The target, a YybH family protein, has this sequence: MLDTKKLEQAFGQGARSRKAEAAHRGFAGAVAALETFYYAFNNRDIDAMHDVWDEVDQIQLNNPVGGIIRGREEVMALYTRIFYGHARVWVELSDIFYYASEEMVVFAGTEHGAFTREGITIPLKIRTTRLFTYRDHHPHQWVQVHHHGSIDDADVLQRYQAAVL

The starting design, a 68-residue minibinder, has this one: SRLRLFLSPSAPSEEDREEIEELLIFFFEHAASMSGEEREEMIDELEDRFEEYGIEDFEEYFLIMMAI

The target's site draws on helices (F41, L78, R81, I82), strands (V89, V91, F115, R117, I120 through L124, I126, H147) and loops (P64, V65, G85 through A87, E118, I151 through D153), mixing nonpolar and charged side chains. Every structure and every change in binding described here is a computational prediction, unconfirmed by measurement. Each round makes one or more swaps in the template, the best design so far, and "position" always refers to the binder.

The starting design cannot be placed reliably on the target, so its contacts are unknown. What happens with E to Q at position 21 and A to S at position 32, both in helix 2? The pair is predicted to stabilize the complex and becomes the template. Binder Q21 rests against target T121 and hydrogen-bonds to its backbone, while binder S32 only grazes target P64 and I151. The hydrogen bond may help settle the binder, though neither swap is tested alone.

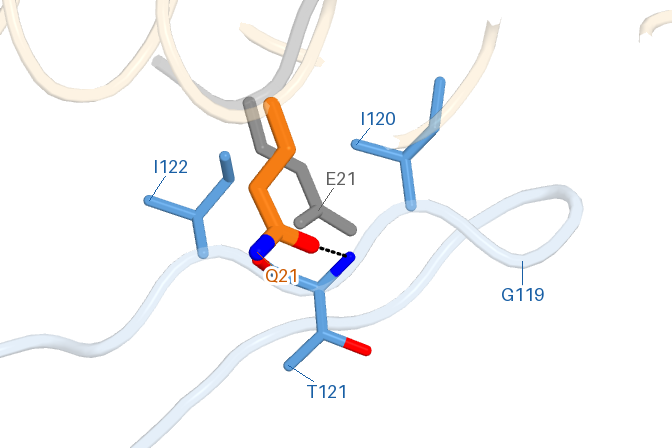
E to Q at position 21, with the old side chain gray, the new one orange, and target G119, I120, T121 and I122 blue. Only one of the repeated predictions is pictured each time, with dashes for its possible hydrogen bonds; the text counts only contacts that most of the models share.

At the binder's C-terminus, I68 lies against target F41, L124 and I126, and its backbone hydrogen-bonds to target H147. Can I to L at position 68 matter? It is predicted to stabilize the complex, and the swap is kept. Leucine retains those contacts and adds target P64. The two side chains are the same size, so the gain probably comes from shape.

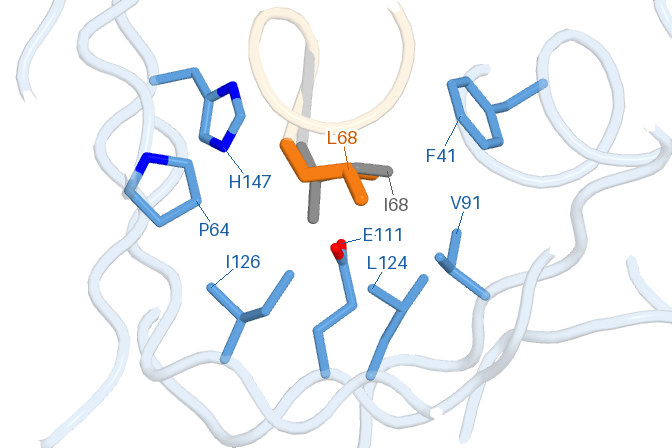
I to L at position 68, among target F41, P64, L124, I126 and H147.

In helix 2, binder R17 hydrogen-bonds to the backbone of target E118 and leans on target G119 and I120. How does R to Y at position 17 fare? The prediction is a destabilized complex, so arginine stays. Tyrosine touches target E118 and I120 and still hydrogen-bonds to E118, but no longer to its backbone. A flexible, positive side chain may better suit this acidic turn.

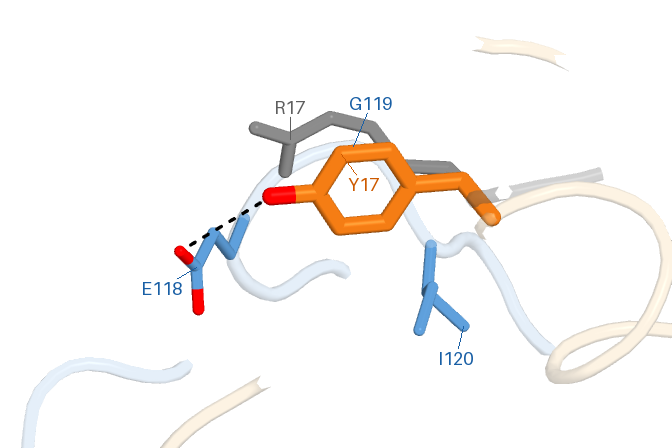
R to Y at position 17, beside target E118, G119 and I120.

Binder D57, in a loop, forms a salt bridge with target R117, and binder L63, in helix 4, meets target L78 and R81. What follows from D to G at position 57 with L to D at position 63? Together they are predicted to stabilize the complex, and both enter the template. Glycine scarcely reaches R117, but aspartate keeps leucine's partners, adds target I82 and forms a salt bridge with R81. Binder F28 gains target P64, L124 and I151, while binder I64 and M65 lose target A87 and L124, respectively. The new charge pair or a more flexible loop could be responsible.

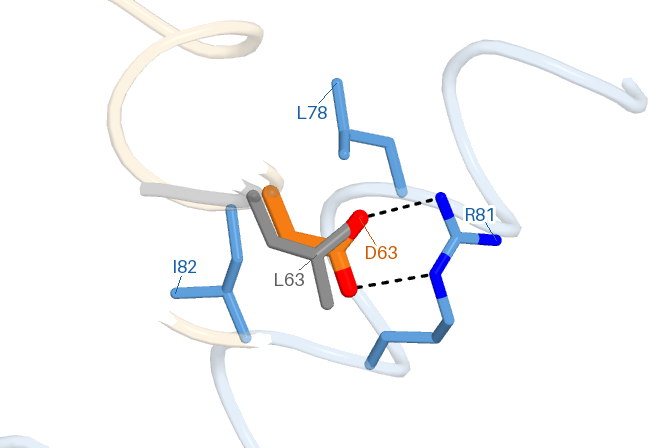
L to D at position 63, with target L78, R81 and I82.

Back in helix 2, binder E22 has no lasting contact with the target, and binder A31 touches target V65. What would you expect of E to V at position 22 plus A to R at position 31? They are predicted to destabilize the complex greatly and are dropped. Arginine adds a hydrogen bond to the V65 backbone, yet binder F27 and F28 lose target V65 and P64, respectively, and binder R17 loses its bond to target E118. The bulkier residue may displace the helix, although the valine could also contribute.

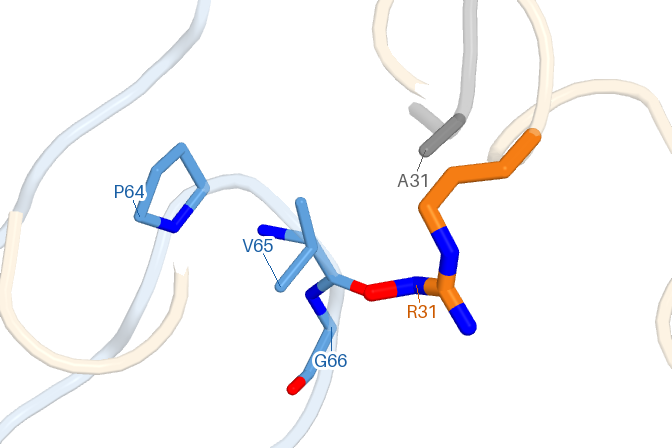
A to R at position 31, near target P64, V65 and G66.

In the present template, L68 contacts target P64, L124 and I126. With other residues now changed, what does L to I at position 68 do? The reversal is predicted to destabilize the complex, and leucine remains. Isoleucine trades target P64 for F41, and binder M66 loses its backbone hydrogen bond to target N63. As in the earlier comparison, branching close to the backbone seems to fit less well.

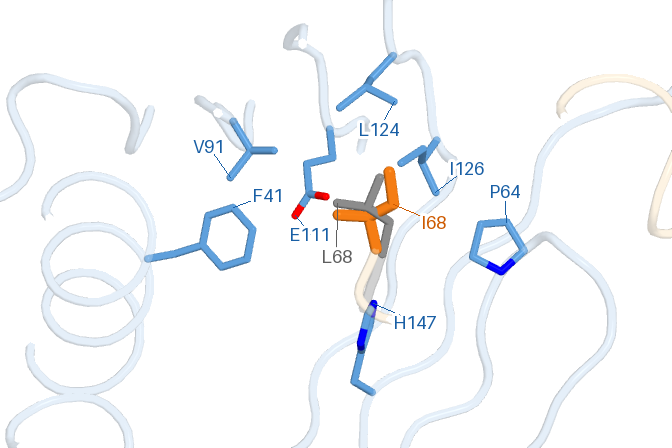
L to I at position 68, among target F41, P64, L124, I126 and H147.

Binder E29, in helix 2, only brushes target I151, D152 and D153. Does E to I at position 29 help or hurt? A large destabilization is predicted, so the template stands. Isoleucine settles against target D153 and V156, but binder H30 loses its hydrogen bond and packing with D153, and binder Q21 loses its packing with target T121. The new contact may come at the expense of better ones.

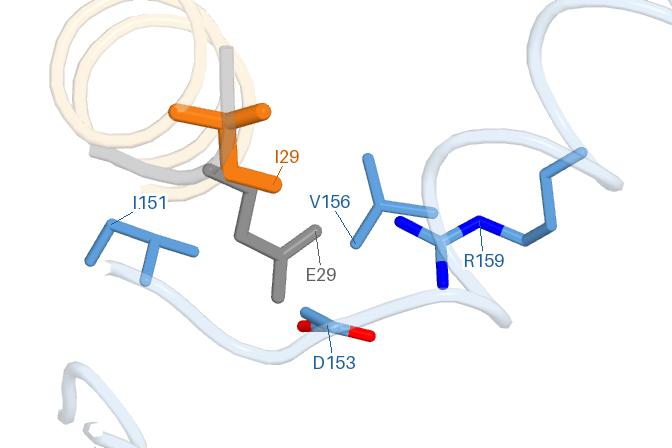
E to I at position 29, facing target I151, D153, V156 and R159.

Binder L24, in helix 2, sits on target I122, while binder L68 still meets target P64, L124 and I126. What about L to I at position 24 together with L to R at position 68? This pair is predicted to destabilize the complex severely and is discarded. The binder no longer has a dependable placement, leaving no contacts to interpret. Burying a charge among nonpolar residues is a plausible cause, but the swap at position 24 cannot be cleared.

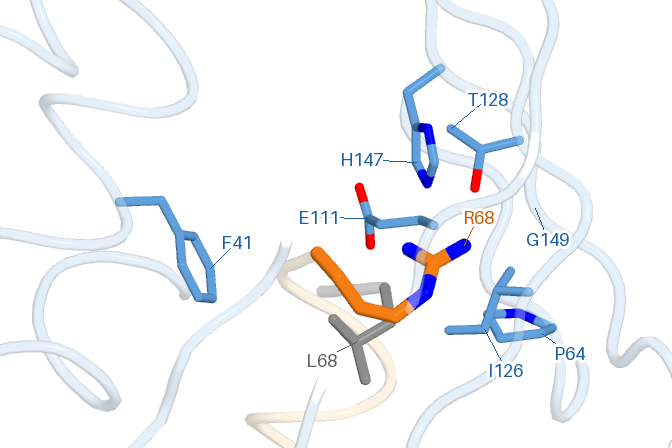
L to R at position 68, with target F41, P64, E111, I126 and H147.

Take that same leucine, against target P64, L124 and I126. How does the site respond to L to F at position 68? The swap is predicted to stabilize the complex and joins the template. The ring gives up P64, keeps L124 and I126, and reaches target F41, V89 and V91, with the backbone bond to target H147 intact. Binder F62 also gains target V65, and binder A67 gains target F41. A larger nonpolar side chain probably fills this pocket more completely.

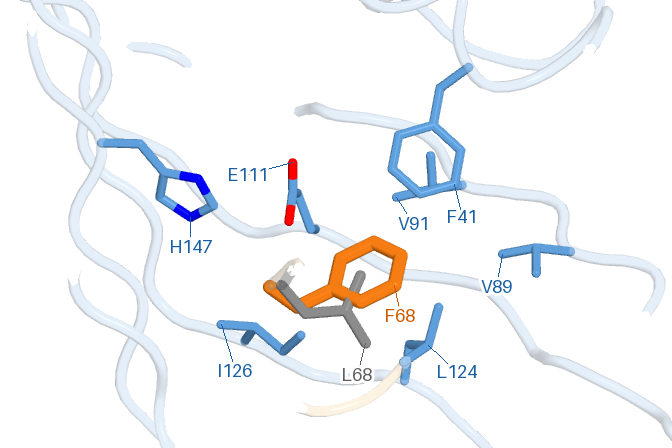
L to F at position 68, among target F41, V89, V91, L124 and I126.

In helix 4, binder I64 contacts target I82, V89 and F115, near the pocket holding binder F68. Where do I to V at position 64 and F to Q at position 68 lead? They are predicted to destabilize the complex, and neither is kept. Valine retains isoleucine's partners, whereas glutamine loses target F41, V89 and V91 and picks up P64. That casts suspicion on glutamine, though a double swap cannot prove it.

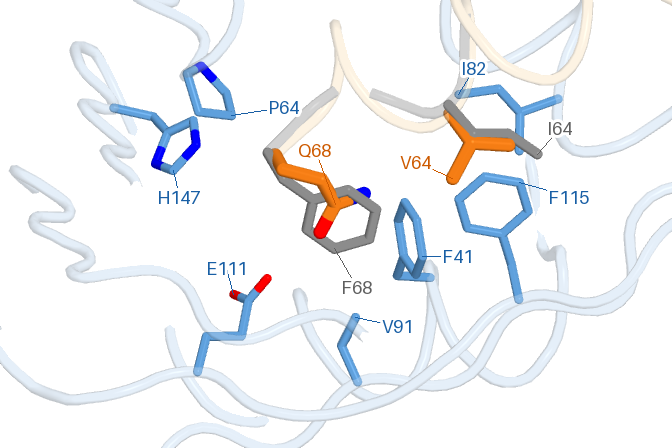
F to Q at position 68 and I to V at position 64, with target F41, P64, I82, V91 and F115.

The template's F68 touches target F41, V89, V91, L124 and I126. What does F to Q at position 68 do alone? It too is predicted to destabilize the complex, so phenylalanine stays. Glutamine again keeps the backbone bond to target H147 but misses F41, V89 and V91. This swap suffices for a loss, probably because a polar amide replaces the ring poorly in nonpolar surroundings.

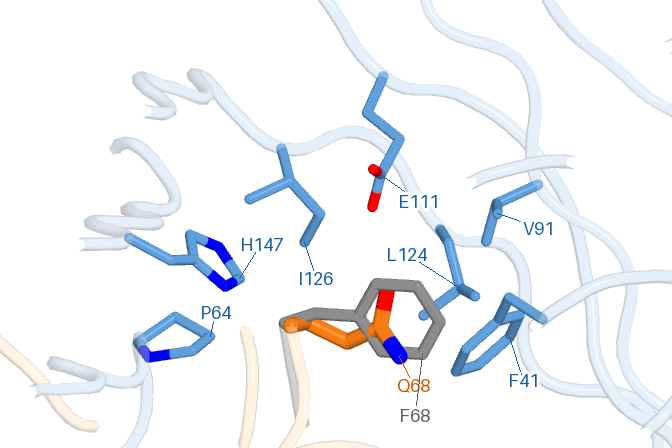
F to Q at position 68, among target F41, P64, V91, L124 and H147.

Now keep the ring that meets target F41, V89 and V91, and add a hydroxyl. What comes of F to Y at position 68? The complex is predicted to be strongly destabilized, and the template is unchanged. No trustworthy binding arrangement emerges, so contacts cannot explain the result. The pocket may lack either room or a hydrogen-bond partner for the hydroxyl.

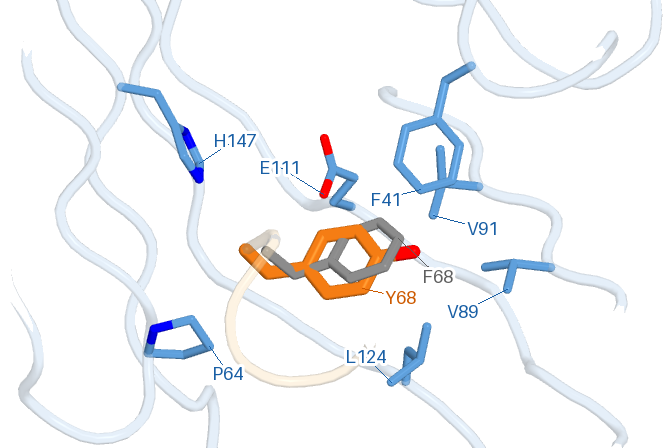
F to Y at position 68, with target F41, V89, V91, E111 and L124.

Binder S33, in helix 2, hydrogen-bonds to target D153, and binder F68 occupies its nonpolar pocket. What if we combine S to Q at position 33 with F to A at position 68? The combination is predicted to destabilize the complex sharply and is set aside. Glutamine merely skims target D153 and V156. Alanine loses the pocket contacts, and its backbone bonds to target R130 instead of H147. Both the emptied pocket and the lost serine bond may matter.

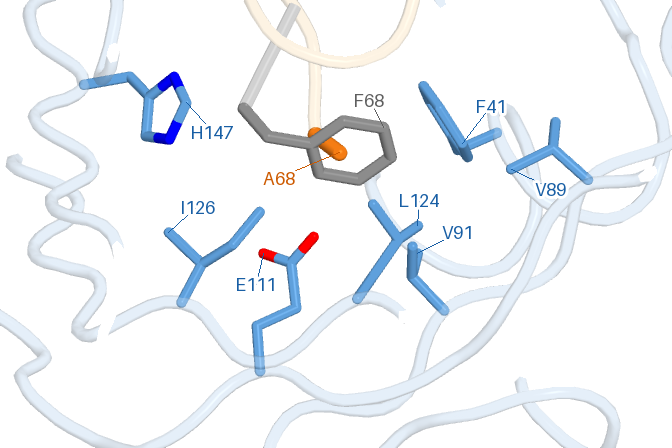
F to A at position 68, among target F41, V89, V91, I126 and H147.

One residue earlier, in helix 4, binder A67 touches target F41. How does A to T at position 67 turn out? It is predicted to destabilize the complex, so alanine is retained. Threonine contacts target L78 and I82 instead of F41, and binder Y61 loses target F115. Its larger, branched side chain may nudge the helix, and threonine also favors helices less than alanine does.

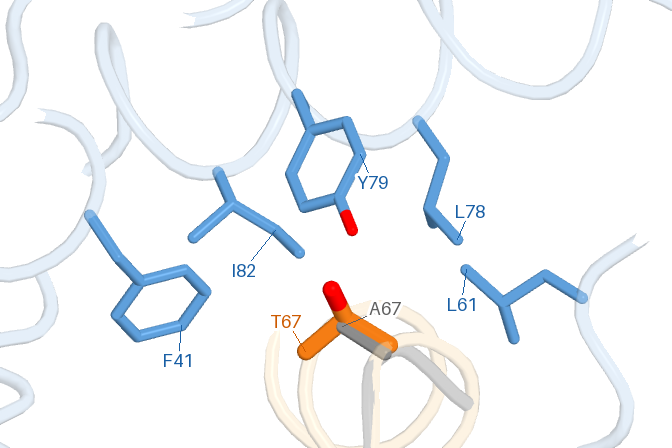
A to T at position 67, near target F41, L61, L78, Y79 and I82.

Binder E60, also in helix 4, lies along target G85, H86 and A87, hydrogen-bonds to the backbone of the latter two, and forms a salt bridge with target R117. What is the effect of E to R at position 60? The predicted destabilization is large, and glutamate stays. The variant cannot be positioned with any certainty. Reversing the charge would be expected to repel R117 and forfeit the backbone bonds.

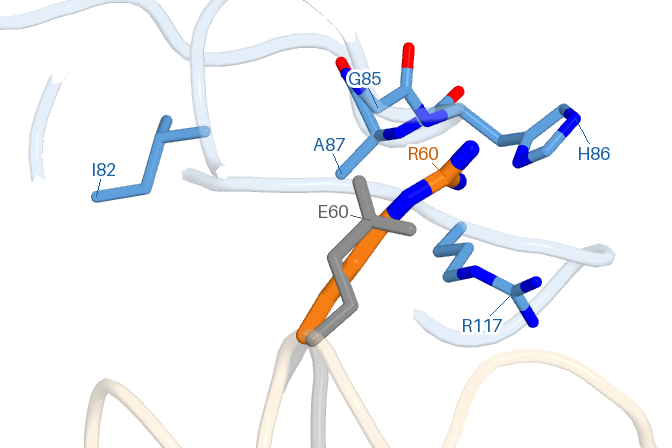
E to R at position 60, laid onto the template's pose beside target I82, G85, H86, A87 and R117.

Binder F62 rests on target V65, while binder D63 touches target L78 and pairs with target R81. What do you make of F to T at position 62 with D to E at position 63? These swaps are predicted to destabilize the complex and are not carried forward. Threonine finds no consistent partner, and glutamate keeps the salt bridge but loses L78. Reduced packing at either position could account for this.

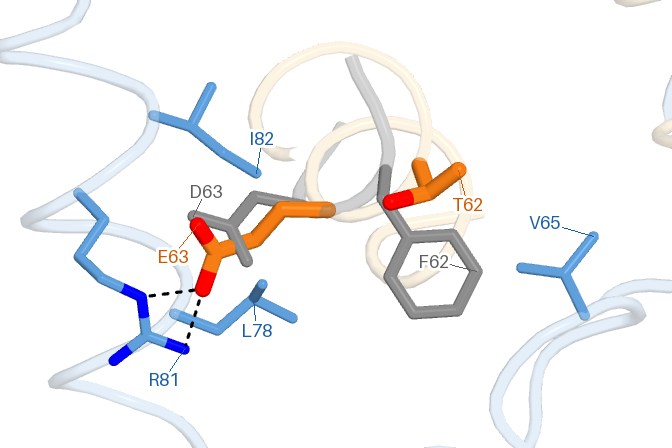
D to E at position 63 and F to T at position 62, with target V65, L78, R81 and I82.

Return to binder R17, bonded to the backbone of target E118 and touching target I120. What does R to K at position 17 change? Predicted stability is essentially unchanged, and the template keeps arginine. Lysine makes the same contacts, which supports the idea that a long, positive hydrogen-bond donor suits this spot better than tyrosine.

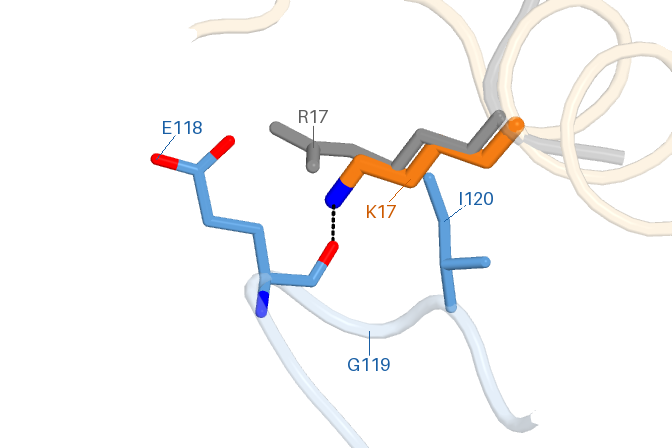
R to K at position 17, beside target E118, G119 and I120.

Binder E56, in the loop before helix 4, hydrogen-bonds through its backbone to target R117, and binder I64 contacts target I82, V89 and F115. How do E to D at position 56 and I to V at position 64 fare together? They are predicted to stabilize the complex, and both are adopted. Aspartate keeps the backbone bond and adds a salt bridge to R117, despite lying near the like-charged target E118. Valine keeps the same partners, while binder E60 gains a hydrogen bond to target H86 and loses its packing with target A87. The added polar bonds are a plausible reason, but neither swap is isolated.

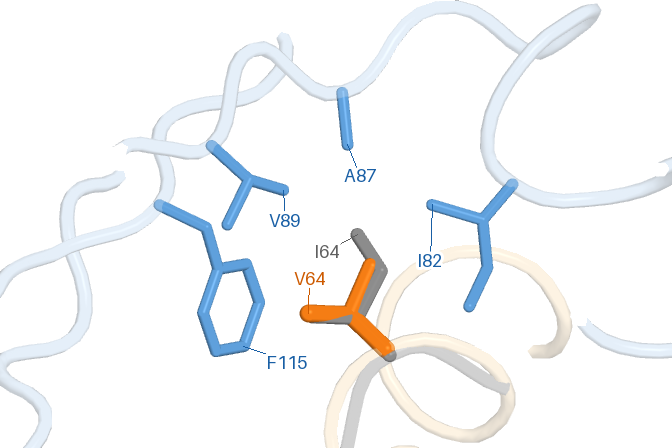
I to V at position 64, with target I82, A87, V89 and F115.

That design is the best overall, and it is predicted to form a far more stable complex than the start. It carries Q21, S32, D56, G57, D63, V64 and F68, and its sequence is: SRLRLFLSPSAPSEEDREEIQELLIFFFEHASSMSGEEREEMIDELEDRFEEYGIDGFEEYFDVMMAF

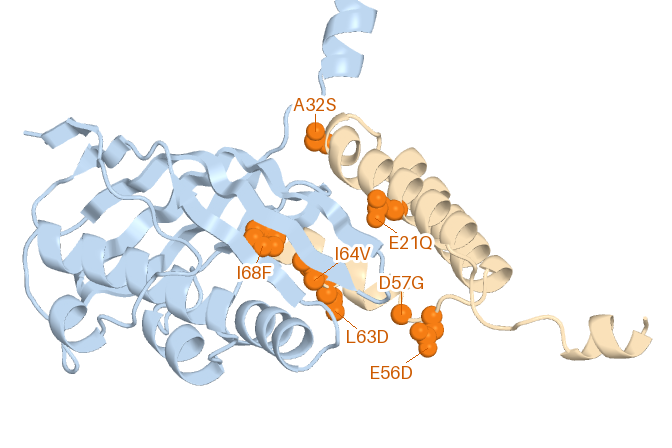
The whole final complex, with the target pale blue, the binder pale orange, and side chains that differ from the start as orange spheres.

So what does this target want from a binder? The predictions favor a large nonpolar side chain at position 68, in the pocket formed by target F41, V89, V91, L124 and I126, with phenylalanine ahead of leucine and leucine ahead of isoleucine. Nearby, they favor a small alanine at position 67, and the best design has nonpolar residues at positions 62 and 64 through 66. Acidic residues flank this core: glutamate at position 60 faces target R117 and, on the weaker evidence of paired swaps, aspartates at positions 56 and 63 suit target R117 and R81.

Along helix 2, the favored design lays nonpolar residues at positions 20, 24, 25, 27 and 28 across target I120, I122 and V65. It also offers hydrogen bonds from arginine or lysine at position 17, glutamine at 21, histidine at 30 and serine at 33.

The predictions argue against glutamine or tyrosine at position 68, arginine at 60, threonine at 67, isoleucine at 29 and tyrosine at 17. Paired swaps also caution against arginine or alanine at position 68 and bulk at 31. More generally, they disfavor gaining a local contact at the cost of established ones along the same helix.